# Binder notebook: a small helical protein against a DUF35 domain

The target was a bacterial DUF35 domain-containing protein, a member of a family named as a "domain of unknown function"; the chain modelled may be one domain of a larger protein. Its sequence was: MSLPVVNYLKLPEGEDPYLEGHKCSNCGSIFLGERNVCSNCFSRDTIEAVKLSNTGKLYSYSIVFRSFPGIDVPYISAIVDLDGGGTVKGNLIDCEPDPEKIKFDMPVEVVFDDALGRKDKDGNSYISYFFKPIS

The site under study was mostly β-strand surface. It mixed greasy and aromatic residues (Phe31, Leu58, Tyr59, Tyr61, Ile63, Val64, Ile79) with polar and charged ones (Ser60, Ser62, Asp81, Thr87, Lys89, Asp105). Loops carrying Asn26, Cys27, Asn40, Phe65, Arg66 and Phe104 framed it.

The binder was a minibinder of 75 residues, with a loop at its start, then helix 1, a second loop and helix 2. The starting sequence, and so the first incumbent, was: QKNPDNFDEKFNLQFLGNGPGYVIPDEKVKRFIKDYGAERVRSKLSLLLEEYKSTKDERRRAEILFAIEVVRPFL

Every structure and every outcome below was computed, not measured, and real binding in an experiment could turn out differently. The starting design could not be placed on the target with confidence, so its contacts were unknown.

## Step 1: N3F

Asn3 sat in the binder's first loop. The replacement traded a small polar amide for a large aromatic ring. What Asn3 touched, if anything, could not be read from the model.

N3F was predicted to make binding no different, and the incumbent stayed. Phe3 had no dependable placement either, so the contacts gave no reason for the result.

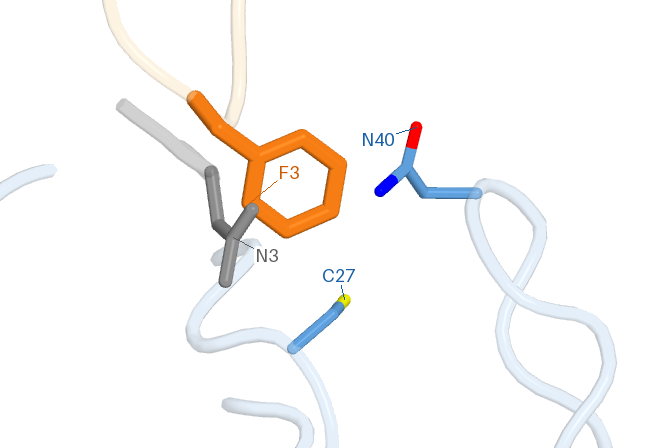
Close-up of N3F, with the old side chain in gray, the new one in orange and the target's Cys27 and Asn40 in blue. Here and below, any dashes link polar atoms that lie close in one sampled model; the discussion ignores those that don't recur across predictions.

## Step 2: L13Q

Leu13 lay on helix 1. Glutamine is similar in length but ends in a polar amide, so the replacement removed a greasy side chain. The old residue's partners were still unresolved.

Placed in the incumbent, L13Q was predicted to shift binding unfavorably, and it was not kept. Gln13 could not be located reliably. One inference is that this position preferred a nonpolar side chain.

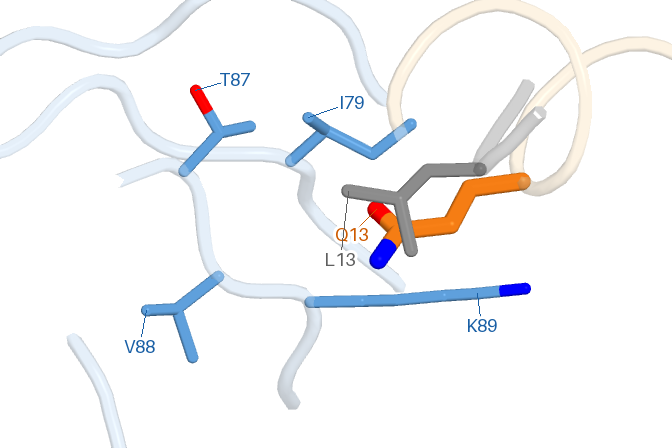
Close-up of L13Q, with the target's Ile79, Thr87, Val88 and Lys89 drawn.

## Step 3: L13F and E27M

Two replacements were made together. L13F kept position 13 on helix 1 greasy but made it larger and aromatic. E27M, on helix 2, exchanged a negative charge for a flexible nonpolar chain. Neither old residue had a trustworthy contact.

With both introduced, the predicted verdict for binding was no change, and the incumbent stood. The new residues were no better resolved. The result would fit a position 13 that accepts different greasy shapes, though the paired change at 27 clouds that reading.

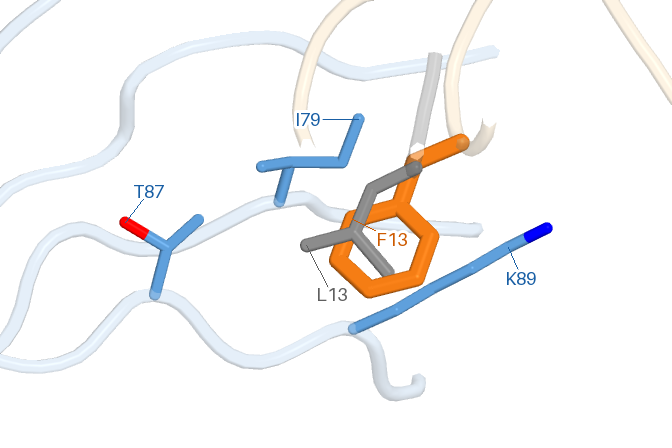
Close-up of L13F, with the target's Ile79, Thr87 and Lys89 drawn.

## Step 4: D35I

Asp35 sat on helix 2. Isoleucine removed its negative charge and its capacity for hydrogen bonding, leaving a branched greasy side chain. The contacts of Asp35 were not yet known.

Applied to this binder, D35I was predicted to yield a looser binder of the target, so Asp35 was retained. Ile35 had no reliable placement. The loss of a charged, polar group may have been the cost, but no contact could confirm it.

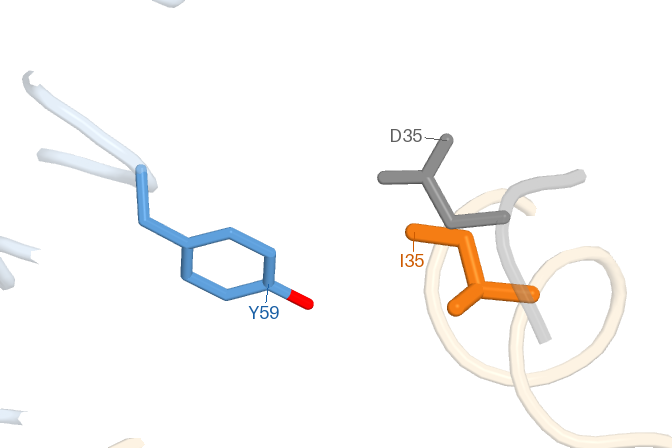
Close-up of D35I, with the target's Tyr59 drawn.

## Step 5: Y22L

Tyr22 belonged to the loop between the helices. Leucine kept the position greasy while dropping the ring and its hydroxyl. No contact of Tyr22 could be read with confidence.

Y22L was predicted to make binding no different, and the incumbent was unchanged. Leu22 was equally unresolved. Perhaps nonpolar character was enough here, with the aromatic ring adding little.

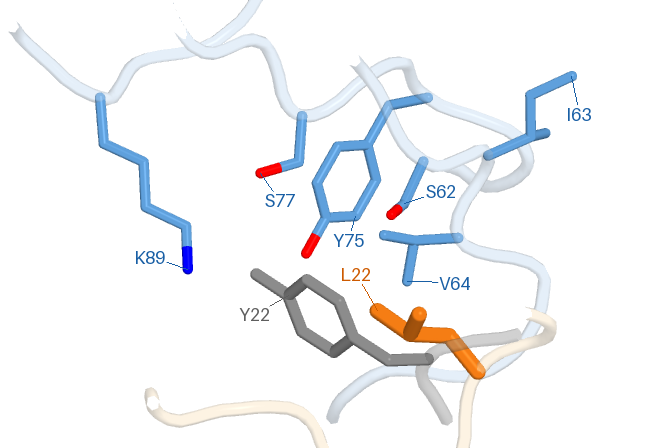
Close-up of Y22L, with the target's Ser62, Ile63, Val64, Tyr75, Ser77 and Lys89 drawn.

## Step 6: L13K and D35M

Two helix positions changed at once. L13K put a positive charge in place of the greasy leucine on helix 1, and D35M replaced the aspartate on helix 2 with a nonpolar chain. The contacts of both old residues remained unknown.

Placed in the incumbent, the pair was predicted to shift binding unfavorably, and neither change was carried forward. No firm contacts appeared. The pair reversed the polarity of both positions, which is a plausible reason, but their separate shares cannot be told from this step.

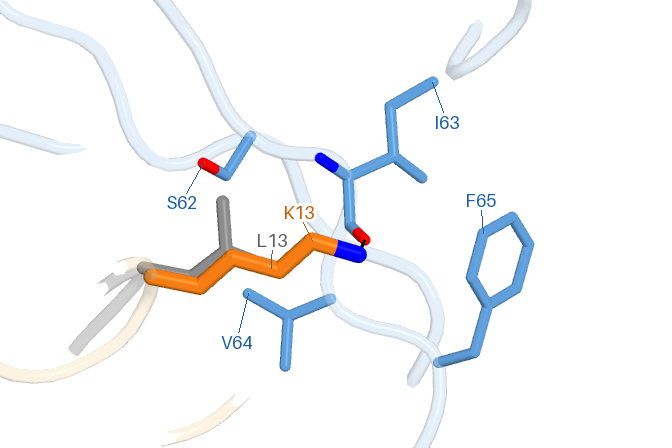
Close-up of L13K, with the old binder laid onto the new pose and the target's Ser62, Ile63, Val64 and Phe65 drawn.

## Step 7: G21V

Gly21 lay in the loop between the helices. Glycine has no side chain beyond a hydrogen, which gives its backbone unusual freedom; valine is branched and stiffer. The old residue's surroundings were unresolved.

With G21V introduced, the predicted verdict for binding was impairment, and Gly21 was kept. Val21 could not be placed reliably. The added bulk may have restricted the loop's shape.

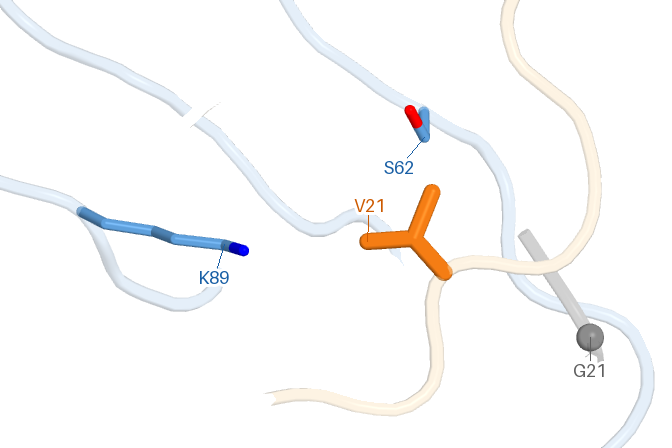
Close-up of G21V, with the old binder laid onto the new pose and the target's Ser62 and Lys89 drawn.

## Step 8: V23L

Val23 sat in the same loop, close to Gly21. Leucine kept the position nonpolar and made the side chain longer. As before, the old residue had no dependable contact.

Applied to this binder, V23L was predicted to yield a much tighter binder of the target, and it became the new incumbent. The modelled complex could now be read. Leu23 lay against the target's Ile63 and Phe65, and its backbone formed a hydrogen bond with the backbone of Ile63. The longer greasy side chain probably suited these two nonpolar neighbors.

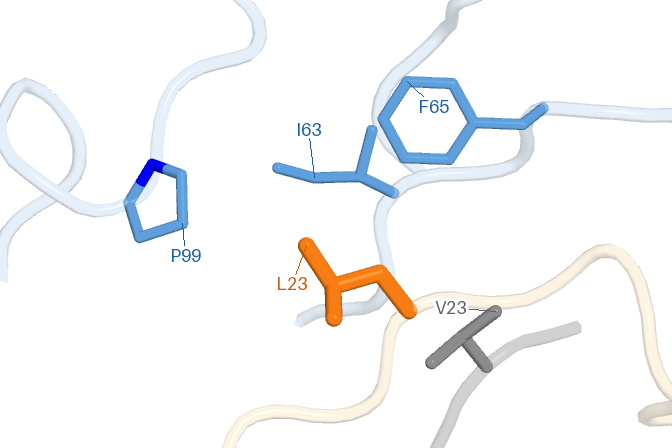
Close-up of V23L, with the target's Ile63, Phe65 and Pro99 drawn.

## Step 9: P4A

Pro4, in the first loop, rested against the target's Gly28 and Ser29. Alanine shrank the side chain and removed proline's rigid ring.

P4A was predicted to make binding no different, so the incumbent kept Pro4. Ala4 still met Ser29 but no longer Gly28. That contact with Gly28 was probably worth little by itself.

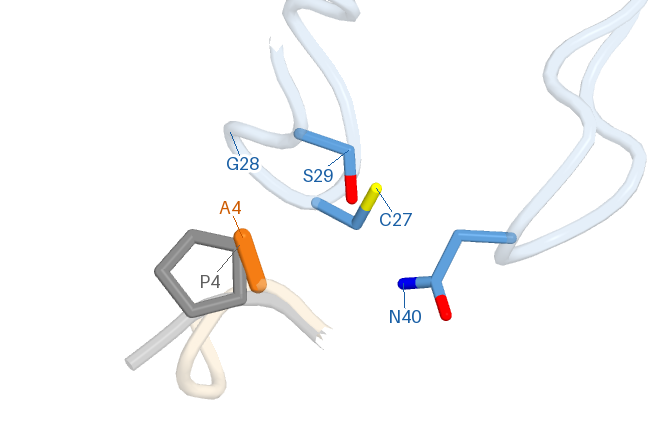
Close-up of P4A, with the target's Cys27, Gly28, Ser29 and Asn40 drawn.

## Step 10: E9W

Glu9, on helix 1, only grazed the target's Phe31 and Leu32. Tryptophan replaced its charge with the largest of the aromatic side chains.

Placed in the incumbent, E9W was predicted to shift binding very unfavorably, and it was rejected. The binder settled differently on the target: Trp9 made only slight contact with Thr87, while Leu13 lost its own contact with Thr87. The bulky ring was probably hard to accommodate in the earlier arrangement.

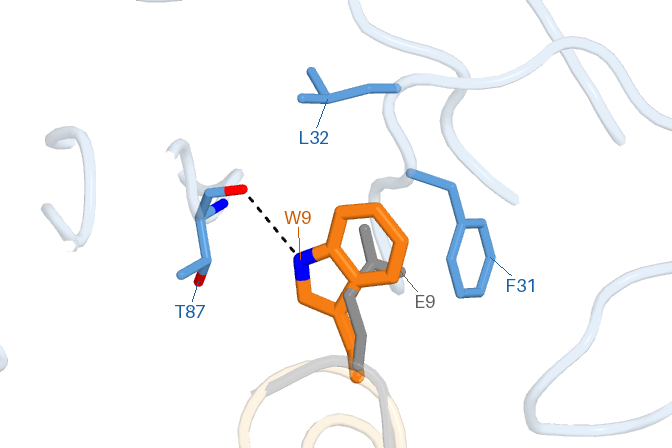
Close-up of E9W, with the target's Phe31, Leu32 and Thr87 drawn.

## Step 11: K28A

Lys28, on helix 2, lay along the target's Ser60 and Tyr61 and hydrogen-bonded to Ser62. Alanine removed both the long chain and its positive charge.

With K28A introduced, the predicted verdict for binding was improvement, and it joined V23L in the new incumbent. Ala28 sat against Phe104 instead. Elsewhere, Gln14 lost Tyr59, Tyr22 lost Ser62 and Leu23 lost its side-chain contact with Ile63. The contacts therefore do not explain the gain, although a small nonpolar residue is a reasonable neighbor for Phe104.

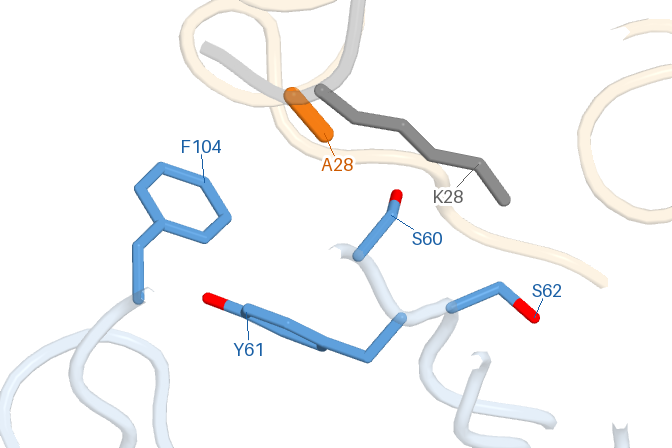
Close-up of K28A, with the target's Ser60, Tyr61, Ser62 and Phe104 drawn.

## Step 12: P20K

Pro20, in the loop between the helices, made only marginal contact with the target's Arg66. Lysine brought a long, positively charged chain toward a residue of like charge.

Applied to this binder, P20K was predicted to yield one equivalent to the incumbent, which was left as it was. Lys20 also met Arg66 only in passing. The contact was probably too slight for the charge to matter.

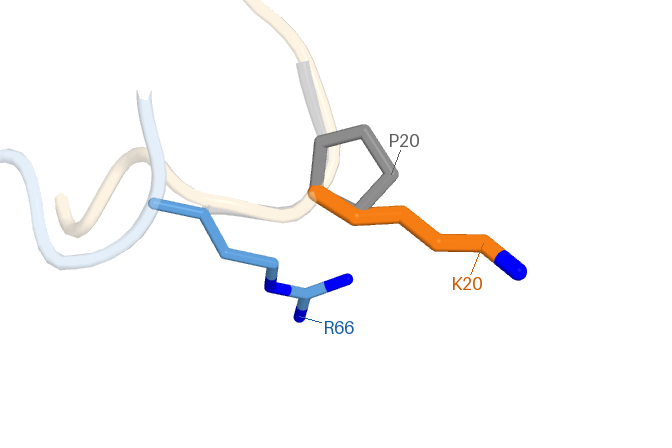
Close-up of P20K, with the target's Arg66 drawn.

## Step 13: K10R and R31L

Two positively charged positions changed together. Lys10, on helix 1, lay against the target's Tyr59 and Thr87 and formed a salt bridge, a pairing of opposite charges, with Asp81. Arg31, on helix 2, bordered Tyr59 and Phe104, hydrogen-bonded to the backbone of Tyr59 and formed a salt bridge with Asp105. K10R kept the charge; R31L removed it.

Together they were predicted to make binding far weaker, and both were dropped. Arg10 kept Tyr59 and Asp81 but not Thr87. Leu31 kept only Phe104. Gln14 gained a hydrogen bond to the backbone of Tyr61, while Asp35 lost its contact with Tyr59. The lost charge pairing with Asp105 is a likely cause, though this step does not separate the two replacements.

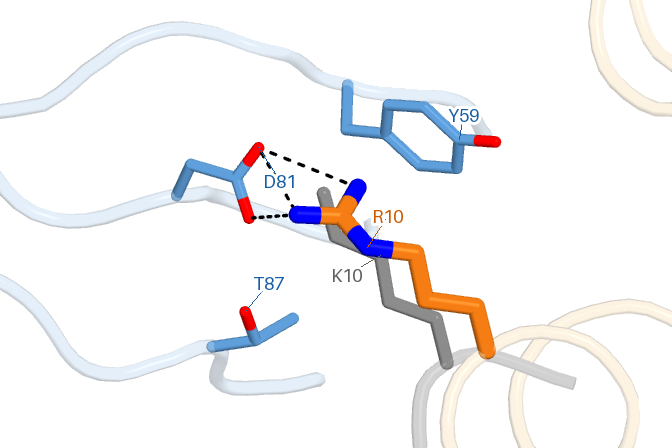
Close-up of K10R, with the target's Tyr59, Asp81 and Thr87 drawn.

## Step 14: P25Y

Pro25, in the loop leading to helix 2, sat against the target's Tyr61. Tyrosine gave up proline's rigidity for a large ring with a hydroxyl.

Placed in the incumbent, P25Y was predicted to shift binding unfavorably, and Pro25 stayed. Yet Tyr25 touched both Tyr61 and Ser62 and hydrogen-bonded to the backbone of Ile63. Tyr22 gained contacts with Ser62 and Ser77, and the backbone of Leu23 gained a hydrogen bond to Ser62. The contacts do not explain the loss; less rigidity in the loop is one possibility.

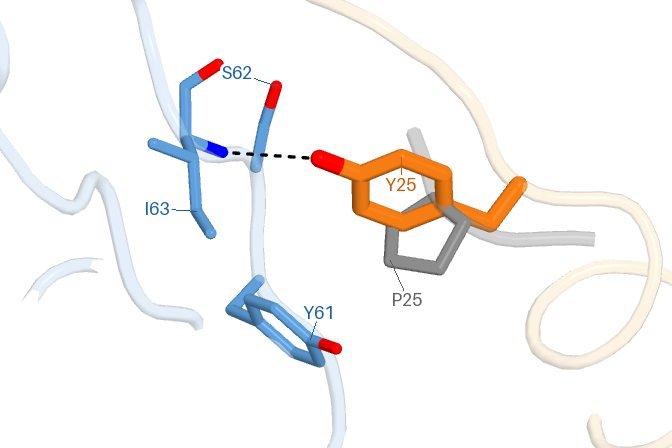
Close-up of P25Y, with the target's Tyr61, Ser62 and Ile63 drawn.

## Step 15: P4F and Q14V

Two replacements came together. Pro4, in the first loop, now touched only Gly28 of the target; P4F offered a larger, aromatic surface. Gln14, on helix 1, lay against Ser60 and Ile79 and hydrogen-bonded to Ser60; Q14V exchanged its polar amide for a compact greasy side chain.

With both introduced, the predicted verdict for binding was improvement, and both entered the incumbent. Phe4 met Gly28 and Ser29. Val14 met Tyr59, Ser60 and Ile79, without the hydrogen bond. Greater nonpolar contact may have outweighed that loss, but the credit cannot be divided between the two.

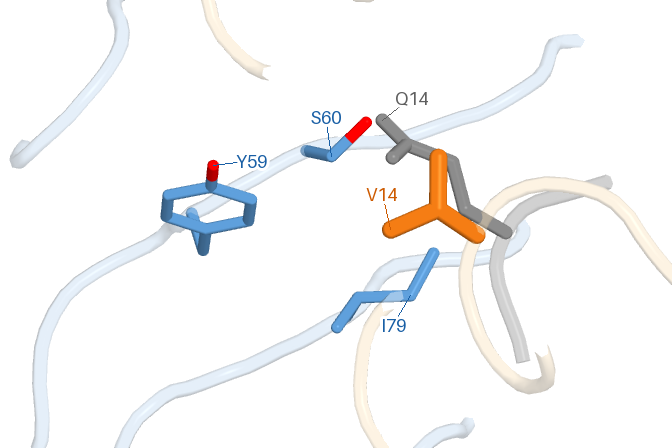
Close-up of Q14V, with the target's Tyr59, Ser60 and Ile79 drawn.

## Step 16: I24E and F32L

Another pair followed. Ile24, in the loop between the helices, lightly brushed the target's Tyr61 and Ser62; I24E gave it a negative charge. Phe32, on helix 2, lay against Tyr59; F32L kept it greasy but removed the ring.

Applied to this binder, the pair was predicted to yield a much looser binder of the target, and the incumbent was kept. Neither new residue could be placed with confidence. A charge in a nonpolar position and a lost aromatic ring are both plausible causes, and nothing here tells them apart.

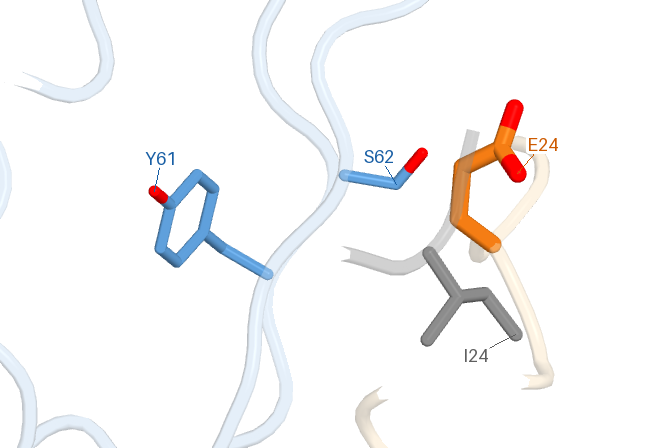
Close-up of I24E, with the target's Tyr61 and Ser62 drawn.

## Step 17: R31Q

Arg31 was replaced alone this time. It still bordered Tyr59 and Phe104, hydrogen-bonded to the backbone of Tyr59 and paired with the charge of Asp105. Glutamine stayed polar but carried no charge.

R31Q was predicted to make binding far weaker, and Arg31 was retained. The binder shifted on the target, and Gln31 held no lasting contact. Glutamine cannot form a salt bridge with Asp105, which probably accounts for much of the loss.

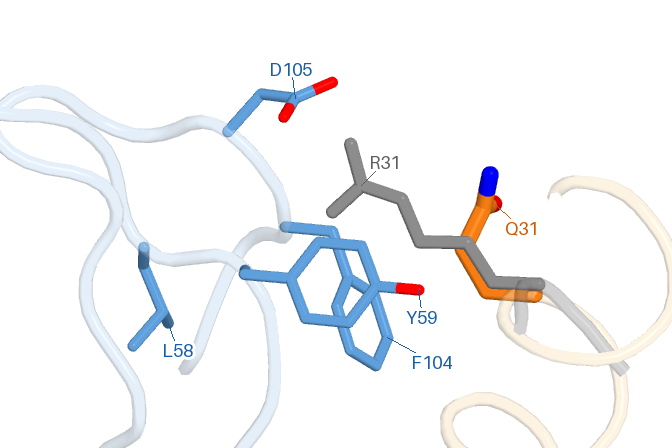
Close-up of R31Q, with the target's Leu58, Tyr59, Phe104 and Asp105 drawn.

## Step 18: D5H and E9V

Two lightly engaged residues changed together. Asp5, in the first loop, skimmed the target's Asn40, and Glu9, on helix 1, skimmed Phe31. D5H introduced an aromatic, polar ring; E9V introduced a small greasy side chain.

Placed in the incumbent, the pair was predicted to leave binding where it was, so neither was adopted. His5 lay more firmly against Asn40, while Val9 lost lasting contact. Both positions were probably peripheral, although opposing small effects could also have cancelled.

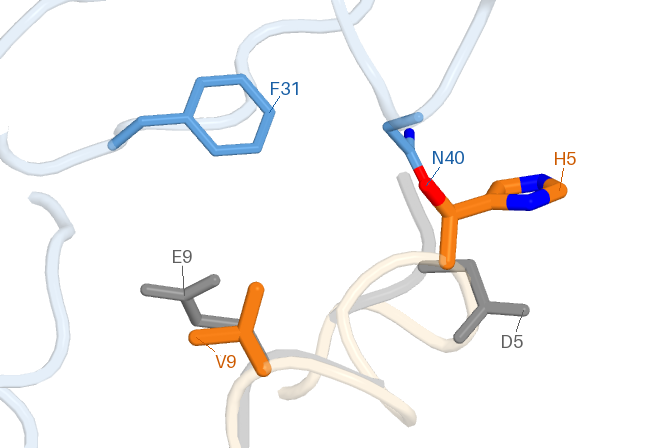
Close-up of D5H and E9V, with the target's Phe31 and Asn40 drawn.

## Step 19: D5N

Asp5 still made only slight contact with the target's Asn40. Asparagine nearly preserved its shape while removing its negative charge.

With D5N introduced, the predicted verdict for binding was no change, and Asp5 remained. Asn5 sat more closely against Asn40. The charge at this position apparently mattered little.

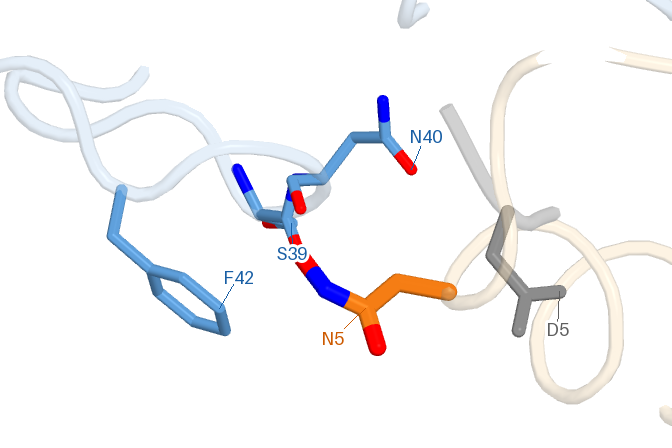
Close-up of D5N, with the old binder laid onto the new pose and the target's Ser39, Asn40 and Phe42 drawn.

## The overall best

The best design was the incumbent from Step 15, carrying V23L, K28A, P4F and Q14V. It was predicted to bind far better than the starting design, with a confidently modelled interface. Its sequence was: QKNFDNFDEKFNLVFLGNGPGYLIPDEAVKRFIKDYGAERVRSKLSLLLEEYKSTKDERRRAEILFAIEVVRPFL

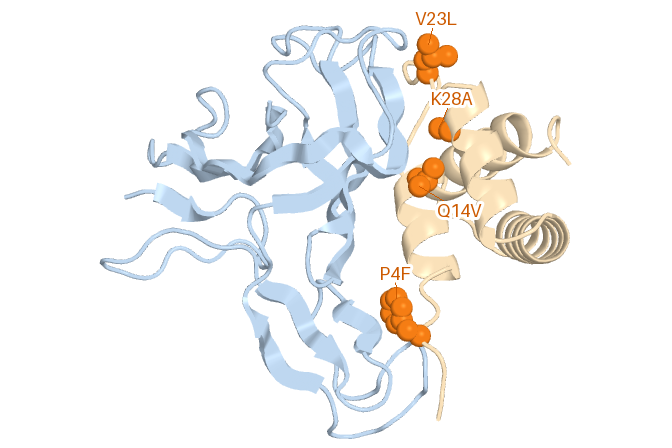
The whole final complex, with the target in pale blue, the binder in pale orange and the side chains that differ from the start as orange spheres.

## What this target wants from a binder

The predictions favored a greasy core ringed by well-placed charges. On helix 1, Leu13 lay against Ile79, Thr87 and Lys89 of the target. Glutamine there was predicted to be worse, and lysine was worse in a paired change, while phenylalanine was tolerated alongside E27M. Val14 beside Tyr59, Ser60 and Ile79 also fit this pattern, though it arrived together with Phe4.

In the loop between the helices, leucine was strongly favored over valine at 23, where it reached Phe65 and its backbone bonded with that of Ile63. Glycine was favored at 21, whose backbone bonded with that of Phe65, and proline at 25, against Tyr61.

On helix 2, Arg31 was the clearest requirement: it joined Tyr59, Phe104 and Asp105, and both leucine (in a pair) and glutamine came with large predicted losses. Asp35, which hydrogen-bonded to Tyr59, was favored over isoleucine. Alanine was favored over lysine at 28, near Phe104. Phe32 against Tyr59 and Ile24 are best kept, though they were only tested together. Lys10, paired with Asp81, also looks worth keeping; its one replacement, by arginine, was never tested alone.

The predictions advise against tryptophan at 9, added bulk at 21 and loss of the positive charge at 31. Positions 3, 5 and 20 tolerated the changes tried, so they offer less leverage. More contacts did not always mean a better prediction: K28A gained while losing several, and P25Y lost while adding them.